# Shaping a nanobody against an HPr family phosphocarrier protein

The target is an HPr family phosphocarrier protein from Lentisphaerota, possibly one domain of it: MASSKVRVRNPKGIHVRPAGLIVSSIKDYEGKVEVVGREGKRASLQSVLSLLSLGLAEGDEVTVEVDGPDAEKVCEELSELFARHFDFPQQ

The starting nanobody, numbered sequentially along its chain: QVQLVESGGGLVQPGGSLRLSCAASGIILSEYNVGWYRQAPGKQRELVARSAVFGITLYADSVKGRFTISRDNDKSTVYLQMNSLKPEDTAVYYCNIEGVDDYGEVEYESWGQGTQVTVSS

This is the structural model for those sequences.
Amino acid sequence: MASSKVRVRNPKGIHVRPAGLIVSSIKDYEGKVEVVGREGKRASLQSVLSLLSLGLAEGDEVTVEVDGPDAEKVCEELSELFARHFDFPQQ
Amino acid sequence: QVQLVESGGGLVQPGGSLRLSCAASGIILSEYNVGWYRQAPGKQRELVARSAVFGITLYADSVKGRFTISRDNDKSTVYLQMNSLKPEDTAVYYCNIEGVDDYGEVEYESWGQGTQVTVSS
């Protein structure tokens, strides 16, 4: 199992668009992927609704946990997505 | 109209190599998640390799270290380099592309018709 911490940098947080893009990036991954947000709340990264339930905002710390094939690499790459700027102009 | 054309399959001996190609027309490939899936007789279709639009690359555990997915956006082509092939890799291999909307739902998905890979001594 691999684990990595990162802070959300997207000004509007991990709202439905970035959540969907992140979840789609690991579609059909054979491993288990979870994220831990504020107050230890956990979500499966294989569900957009589960990820959204964390209410991740700009500056929030996220711990990404991966158990599966190539877990260290996948964990690092996913953590980078949480720090990404997803938004261009707001819609 | 989007078309996916796979090529490069065939019969190979154990330990051999093949490179599959999937020519994608009618799209800007860099905007799509791309992948290779396979289906052996009597089994469900399974993920082999996936290259997400943001650069995450996934491999099935059974092919890690032996297969490499890549893409050439200028040629609108997805590749699967398959090395150290085993009889267990025998299957029809399908190219897949997937576009998602702002809510993470599949907006567009397309599959090729498949190319047979047979690994037999």
């Amino acid at each position: 199992m691999a684990s990595s911490k990162v802070r959300v940098r997207n000004p509007k947080g991990i709202h439905v668009r970035p959540a969907g893009l992140i979840v789609s990036s690991i579609k059909d991954y054979e491993g288990k992927v979870e994220v831990v947000g504020r107050e230890g709340k956990r979500a499966s990264l294989q569900s957009v609704l589960s990820l959204l339930s964390l209410g991740l905002a700009e500056g929030d710390e996220v711990t990404v946990e991966v158990d599966g094939p190539d877990a260290e690499k996948v964990c690092e790459e996913l953590s980078e997505l949480f720090a990404r700027h997803f938004d261009f102009p707001q819609q | 109209q989007v078309q996916l054309v796979e090529s490069g399959g065939g019969l190979v001996q154990p330990g051999g190599s093949l490179r599959l190609s999937c020519a994608a027309s009618g799209i800007i490939l860099s905007e799509y998640n791309v992948g290779w899936y396979r289906q052996a007789p009597g089994k469900q279709r399974e993920l082999v390799a996936r290259s997400a639009v943001f650069g995450i690359t996934l491999y099935a555990d059974s092919v890690k270290g032996r297969f490499t997915i890549s893409r050439d956006n200028d040629k609108s082509t997805v590749y699967l380099q398959m090395n150290s092939l085993k009889p267990e890799d025998t299957a029809v291999y399908y190219c897949n592309i997937e576009g998602v909307d702002d809510y993470g739902e599949v907006e567009y998905e397309s599959w090729g018709q498949g190319t047979q890979v047979t690994v037999s001594s």

Nothing here has been measured: all structures and outcomes are computed predictions.

## The binder's CDR3 loop

Consider arginine in place of the binder's Gly104. Does it raise, lower or preserve predicted binding?

Prediction: It lowers it, and the starting design remains the current lead. Glycine just grazes the target's Gly20, and the arginine variant cannot be placed reliably. There may be little room for a side chain here.

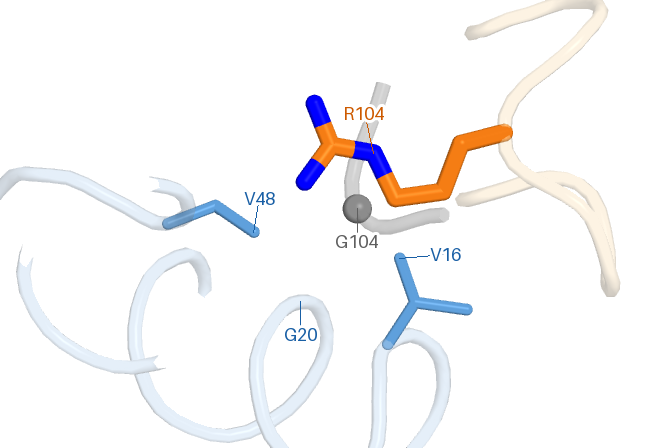
Arginine (orange) in place of Gly104 (gray), overlaid on the earlier pose, with target Val16, Gly20 and Val48 (blue). Dashes in these pictures mark polar contacts in a single prediction; some don't hold up in repeat predictions, and the text doesn't count them.

How does phenylalanine in place of the binder's Gly104 compare with the current lead in expected affinity?

Prediction: It falls far short. Again no dependable binding arrangement emerges. Since a neutral ring also fares badly near the target's Gly20, bulk or lost backbone flexibility seems a likelier cause than charge.

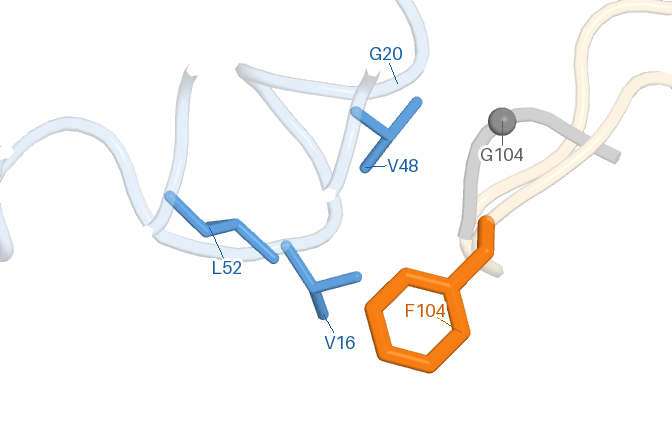
Phenylalanine in place of Gly104, overlaid on the earlier pose, with target Val16, Gly20, Val48 and Leu52.

If we give the binder tyrosine in place of Asp102 and phenylalanine in place of Tyr103, do we lose affinity?

Prediction: Yes, computed affinity falls. Asp102 forms a salt bridge with the target's Arg17, and Tyr103 rests against the target's Val16. The variant's placement is uncertain, and neither substitution can be blamed alone.

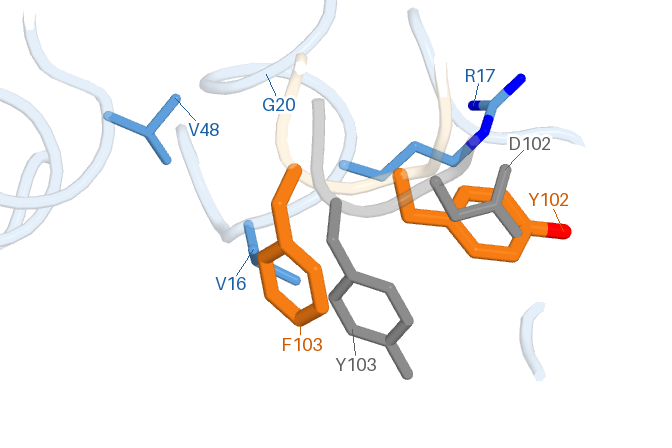
Tyrosine and phenylalanine in place of Asp102 and Tyr103, overlaid on the earlier pose, with target Val16, Arg17, Gly20 and Val48.

Would one anticipate weaker binding with histidine in place of the binder's Asn33, in CDR1, and tryptophan in place of its Tyr103?

Prediction: No, better binding is anticipated, and both substitutions join the current lead. Asparagine only brushes the target's Ser24, whereas histidine lies against it and forms a hydrogen bond. Tryptophan extends tyrosine's contact with the target's Val16 to Val48, Leu49 and Leu52, a hydrophobic patch that plausibly suits the larger ring. Either substitution, or both, could be responsible.

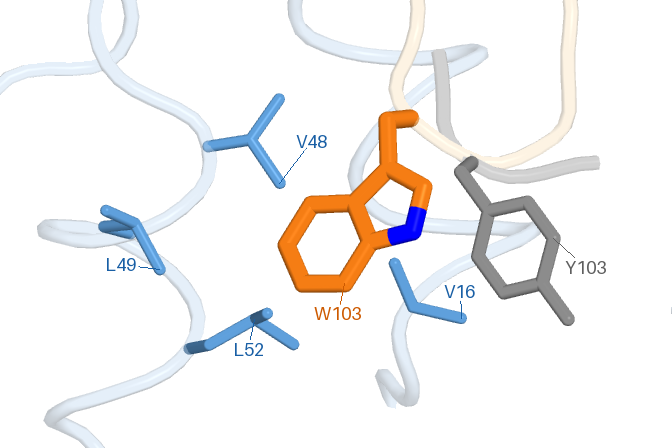
Tryptophan in place of Tyr103, with target Val16, Val48, Leu49 and Leu52.

## Contacts along CDR2 and CDR3

Consider valine in place of the binder's Leu58, in CDR2. Does modelled binding rise, fall or hold?

Prediction: It falls. Leucine nestles against the target's Ile26 and Tyr29. The shorter valine keeps Tyr29 but meets the target's Asp28 instead of Ile26, probably a poorer partner for a hydrocarbon side chain.

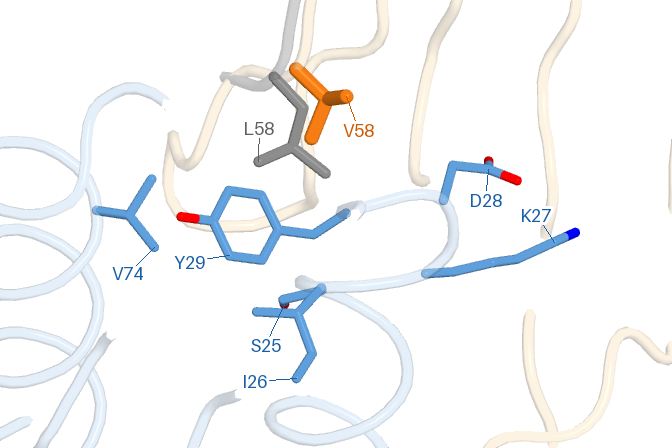
Valine in place of Leu58, with target Ile26, Asp28 and Tyr29.

How does glutamine in place of the binder's Leu58 compare with the current lead?

Prediction: Its expected affinity falls far short. Glutamine hydrogen-bonds to the backbone of the target's Lys27 but gives up the packing against Ile26 and Tyr29. The polar contact apparently cannot replace the hydrophobic fit.

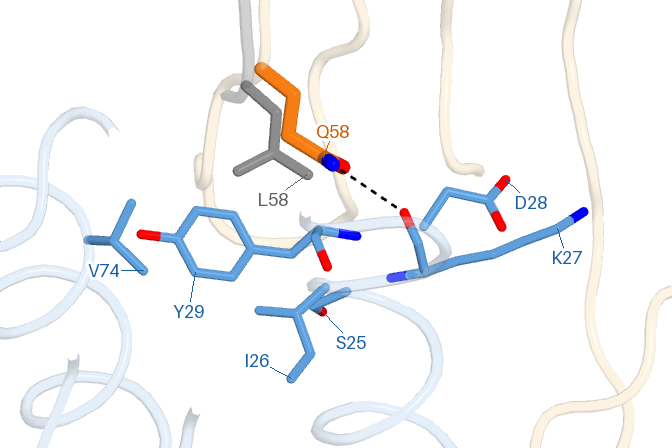
Glutamine in place of Leu58, with target Ile26, Lys27 and Tyr29.

If we put tryptophan in place of the binder's Asp102, do we lose affinity?

Prediction: Yes, modelled affinity falls steeply. Tryptophan keeps aspartate's contact with the target's Arg17 and adds Val16, but the binder's Trp103 loses the target's Leu52. Adjacent bulky rings may compete for the same patch.

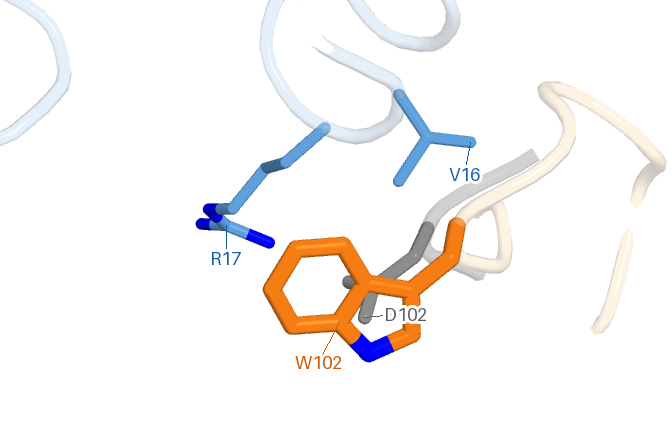
Tryptophan in place of Asp102, with target Val16 and Arg17.

Would one anticipate weaker binding with valine in place of the binder's Ile56, in CDR2?

Prediction: No, stronger binding is expected, and Val56 is carried forward. Like isoleucine, valine contacts the target's Glu77 and Leu78, and it also meets Ser25 and Leu81. It may settle more comfortably between these helices.

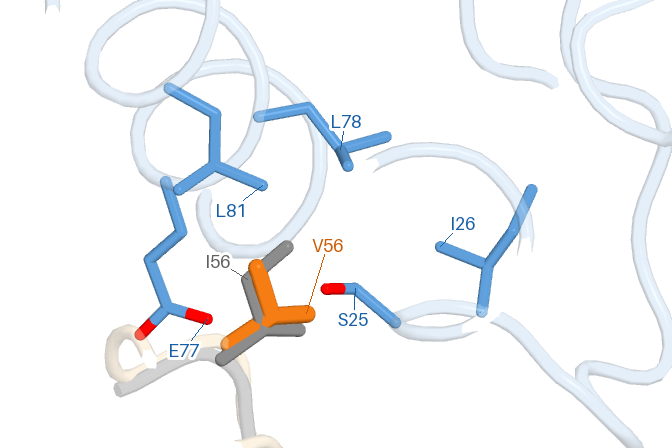
Valine in place of Ile56, with target Ser25, Glu77, Leu78 and Leu81.

Consider leucine in place of the binder's Val56. Does it raise, lower or preserve predicted binding?

Prediction: It roughly preserves it, and valine stays. Leucine keeps the target's Glu77 and Leu78 while trading Ser25 and Leu81 for Ile26. Leucine is as large as isoleucine, so size alone cannot explain valine's earlier gain.

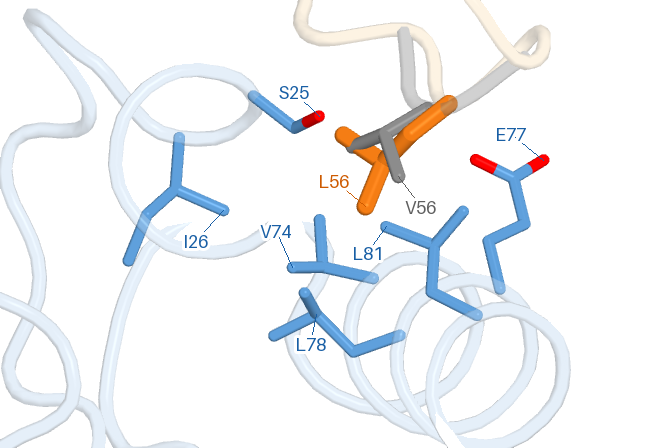
Leucine in place of Val56, with target Ser25, Ile26, Glu77, Leu78 and Leu81.

How does a binder with tyrosine in place of Gly55 and tryptophan in place of Leu58 compare with the current lead?

Prediction: It falls far short in computed affinity. Gly55 skims the target's Glu77, and Leu58 fits against the target's Ile26 and Tyr29. The variant has no trustworthy placement. Crowding is plausible, but the substitutions cannot be judged separately.

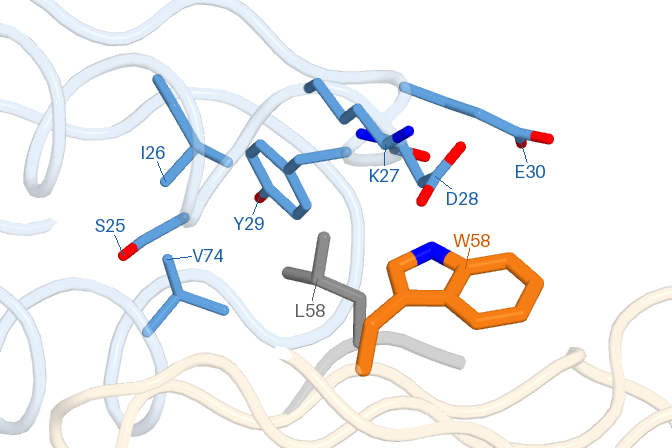
Tryptophan in place of Leu58, with target Ile26, Tyr29 and Val74.

If we put threonine in place of the binder's Gly104, do we lose affinity?

Prediction: Yes, predicted affinity drops sharply. Glycine lightly touches the target's Gly20 and Ser24. Threonine finds no lasting partner, and the binder's Val100 and Trp103 lose the target's Ser24 and Val48, respectively. With arginine and phenylalanine also disfavored, the loop's shape may depend on glycine.

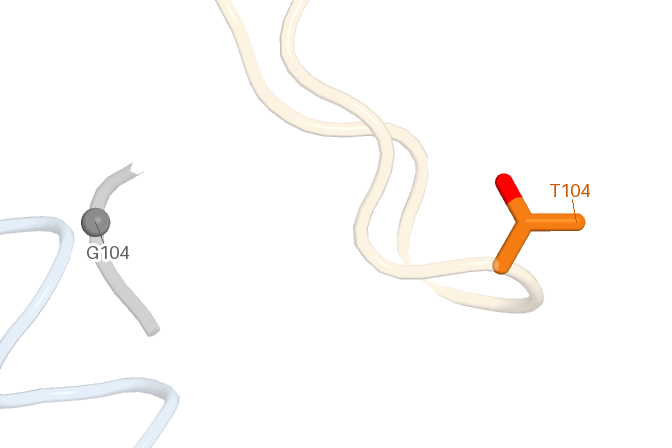
Threonine in place of Gly104, with the old binder overlaid on the new pose and no target residue near enough to draw.

Would one anticipate weaker binding with threonine in place of the binder's Phe54, in CDR2?

Prediction: No, much better binding is anticipated, and Thr54 enters the current lead. Phenylalanine lies against the target's Leu21, Leu81, Arg84 and Phe86. Threonine keeps both leucines, hydrogen-bonds to the target's Ser25 and uses its backbone to bond with Arg84. These polar links seem to outweigh the lost ring.

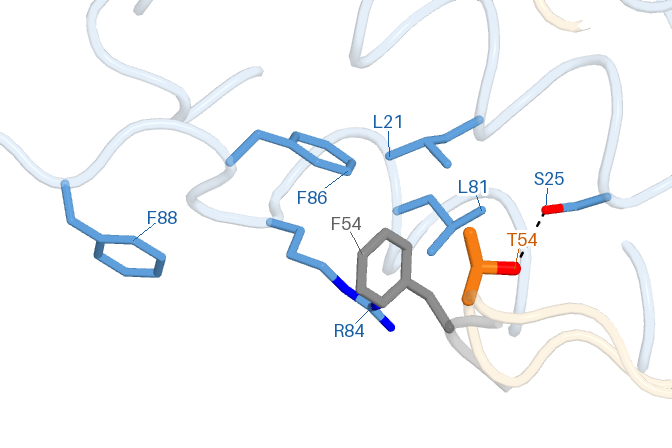
Threonine in place of Phe54, with target Leu21, Ser25, Leu81, Arg84 and Phe86.

Consider tyrosine in place of the binder's Thr54. Does computed binding rise, fall or hold?

Prediction: It falls. Tyrosine restores phenylalanine's contacts but forfeits the hydrogen bonds to the target's Ser25 and Arg84. Its hydroxyl presumably sits too far from the backbone to stand in for threonine's.

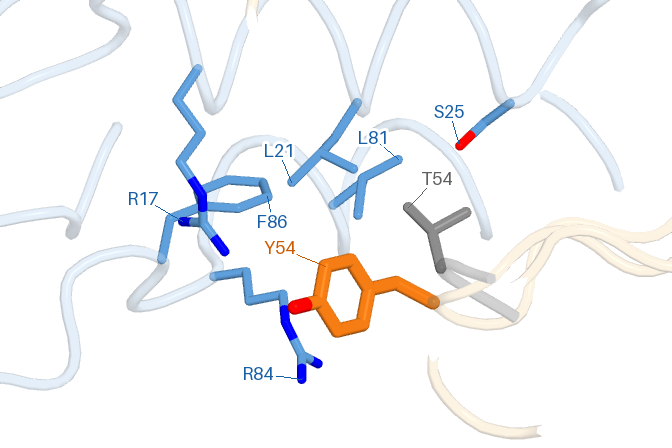
Tyrosine in place of Thr54, with target Leu21, Ser25, Leu81, Arg84 and Phe86.

How does serine in place of the binder's Leu58 compare with the current lead?

Prediction: It trails far behind in modelled affinity. Serine loses the target's Ile26 and Tyr29 and makes no consistent contact. Together with valine and glutamine, it suggests that this position needs both reach and hydrophobicity.

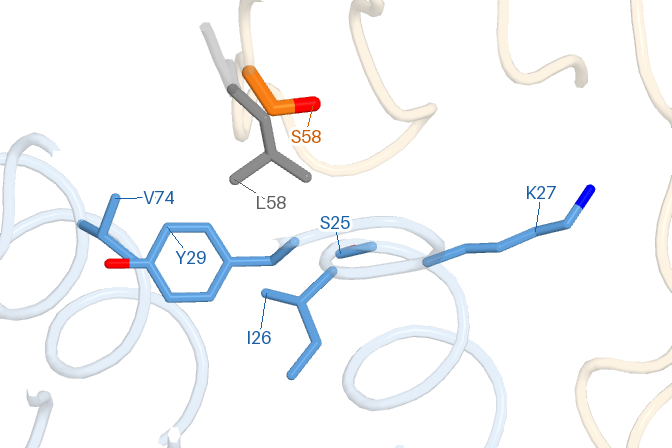
Serine in place of Leu58, with target Ile26, Tyr29 and Val74.

If we put arginine in place of the binder's Thr57, in CDR2, do we lose affinity?

Prediction: No, expected affinity is about the same, and threonine stays. Arginine gives up hydrogen bonding to the target's Lys73, but keeps the backbone bond to the target's Glu77 and adds a salt bridge there. The exchange appears to balance.

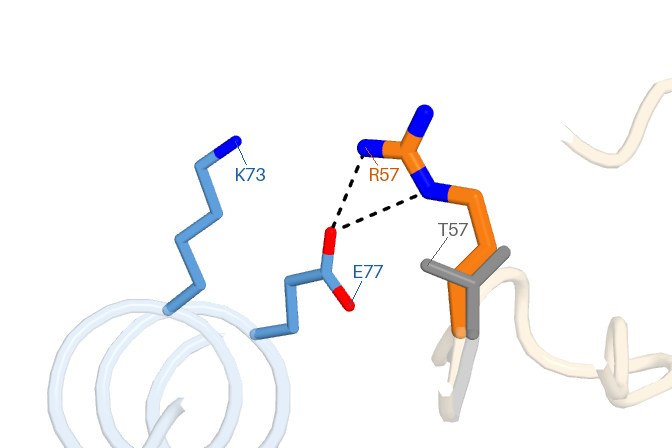
Arginine in place of Thr57, with target Lys73 and Glu77.

Would one anticipate weaker binding with serine in place of the binder's Thr54?

Prediction: No, comparable binding is anticipated, and the current lead is unchanged. Serine retains the contacts with the target's Leu21 and Leu81 and the hydrogen bonds to Ser25 and Arg84. Threonine's methyl group therefore seems dispensable.

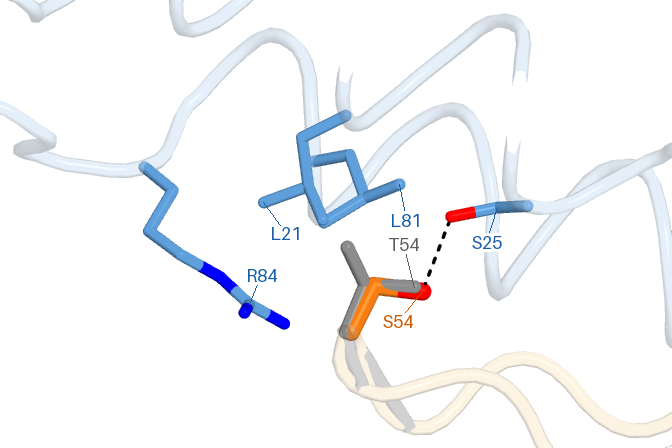
Serine in place of Thr54, with target Leu21, Ser25, Leu81 and Arg84.

Consider proline in place of the binder's Thr54. Does it raise, lower or preserve predicted binding?

Prediction: It lowers it greatly. Proline touches the target's Leu21, Leu81 and Arg84, but the hydrogen bonds to Ser25 and Arg84 disappear. It has no hydroxyl and restricts the backbone, either of which could matter.

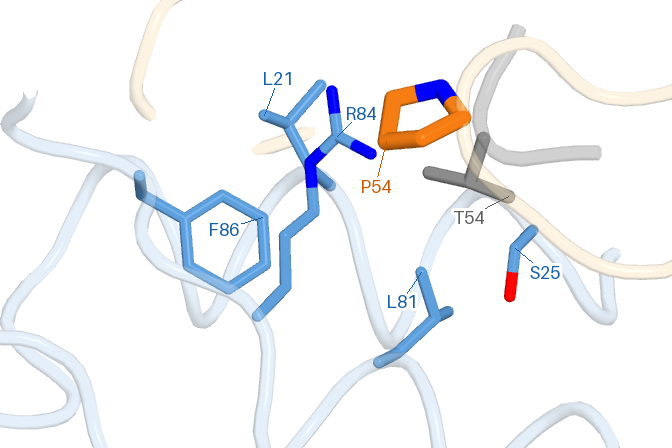
Proline in place of Thr54, with target Leu21, Ser25, Leu81 and Arg84.

## The target's helix around Arg17 and Ser24

How does a binder with isoleucine in place of Arg50, in CDR2, and threonine in place of Val100, in CDR3, compare with the current lead?

Prediction: Its computed affinity falls far short. Arg50 hydrogen-bonds to the target's backbone at Ser24 and Ser25 and leans on Lys27, while Val100 rests against Ser24. Isoleucine's side chain cannot form such bonds, but the variant's placement is unresolved and neither substitution is tested alone.

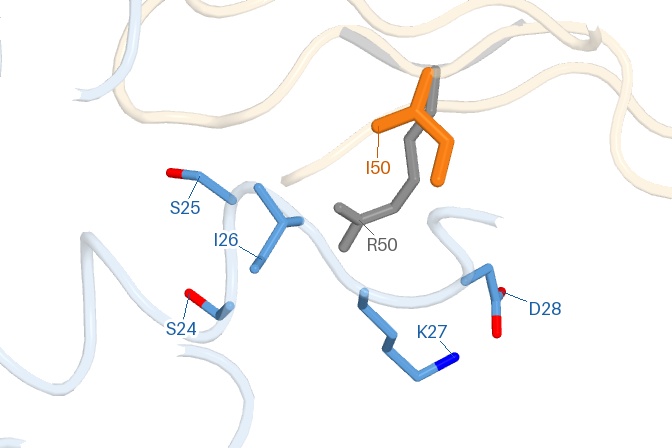
Isoleucine in place of Arg50, overlaid on the earlier pose, with target Ser24, Ser25 and Lys27.

If we put serine in place of the binder's Asp102, do we lose affinity?

Prediction: No, modelled affinity is essentially kept, and aspartate stays. Both residues make only glancing contact with the target's Val16, Arg17 and Gly20, so the negative charge seems to contribute little in the current lead.

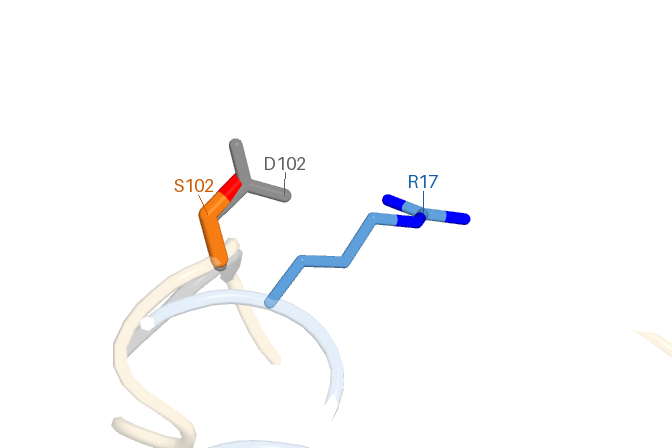
Serine in place of Asp102, with target Arg17.

## The whole interface

The best design carries histidine in place of Asn33, threonine in place of Phe54, valine in place of Ile56 and tryptophan in place of Tyr103. It is predicted to bind far better than the starting nanobody, through a confidently modelled interface.

Its sequence: QVQLVESGGGLVQPGGSLRLSCAASGIILSEYHVGWYRQAPGKQRELVARSAVTGVTLYADSVKGRFTISRDNDKSTVYLQMNSLKPEDTAVYYCNIEGVDDWGEVEYESWGQGTQVTVSS

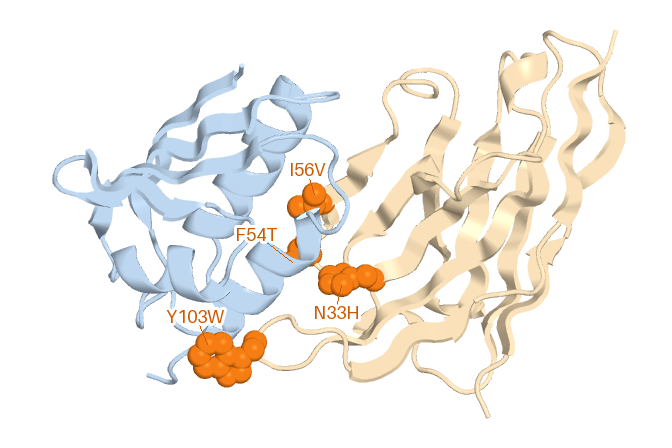
The final complex, with the target pale blue, the binder pale orange and the substituted side chains as orange spheres.

What does this target want from a binder?

In CDR2, the predictions favor a small hydroxyl-bearing residue, threonine or serine, at binder position 54, hydrogen-bonding to the target's Ser25 and Arg84. They favor valine or leucine at 56, and leucine at 58 against the target's Ile26 and Tyr29. In CDR3, they favor glycine at 104 and tryptophan at 103 on the target's hydrophobic patch, although that tryptophan is tested only together with the binder's His33. Binder position 57 accepts threonine or arginine, and 102 accepts aspartate or serine.

The best design also keeps its Arg50 bonded to the target's backbone, its Tyr37 bonded to the target's Asp28 and its Glu98 paired with the target's Lys27, though no trial isolates their contributions.

The predictions disfavor aromatic rings or proline at binder position 54, shorter or polar side chains at 58, tryptophan at 102 and every replacement tried for Gly104.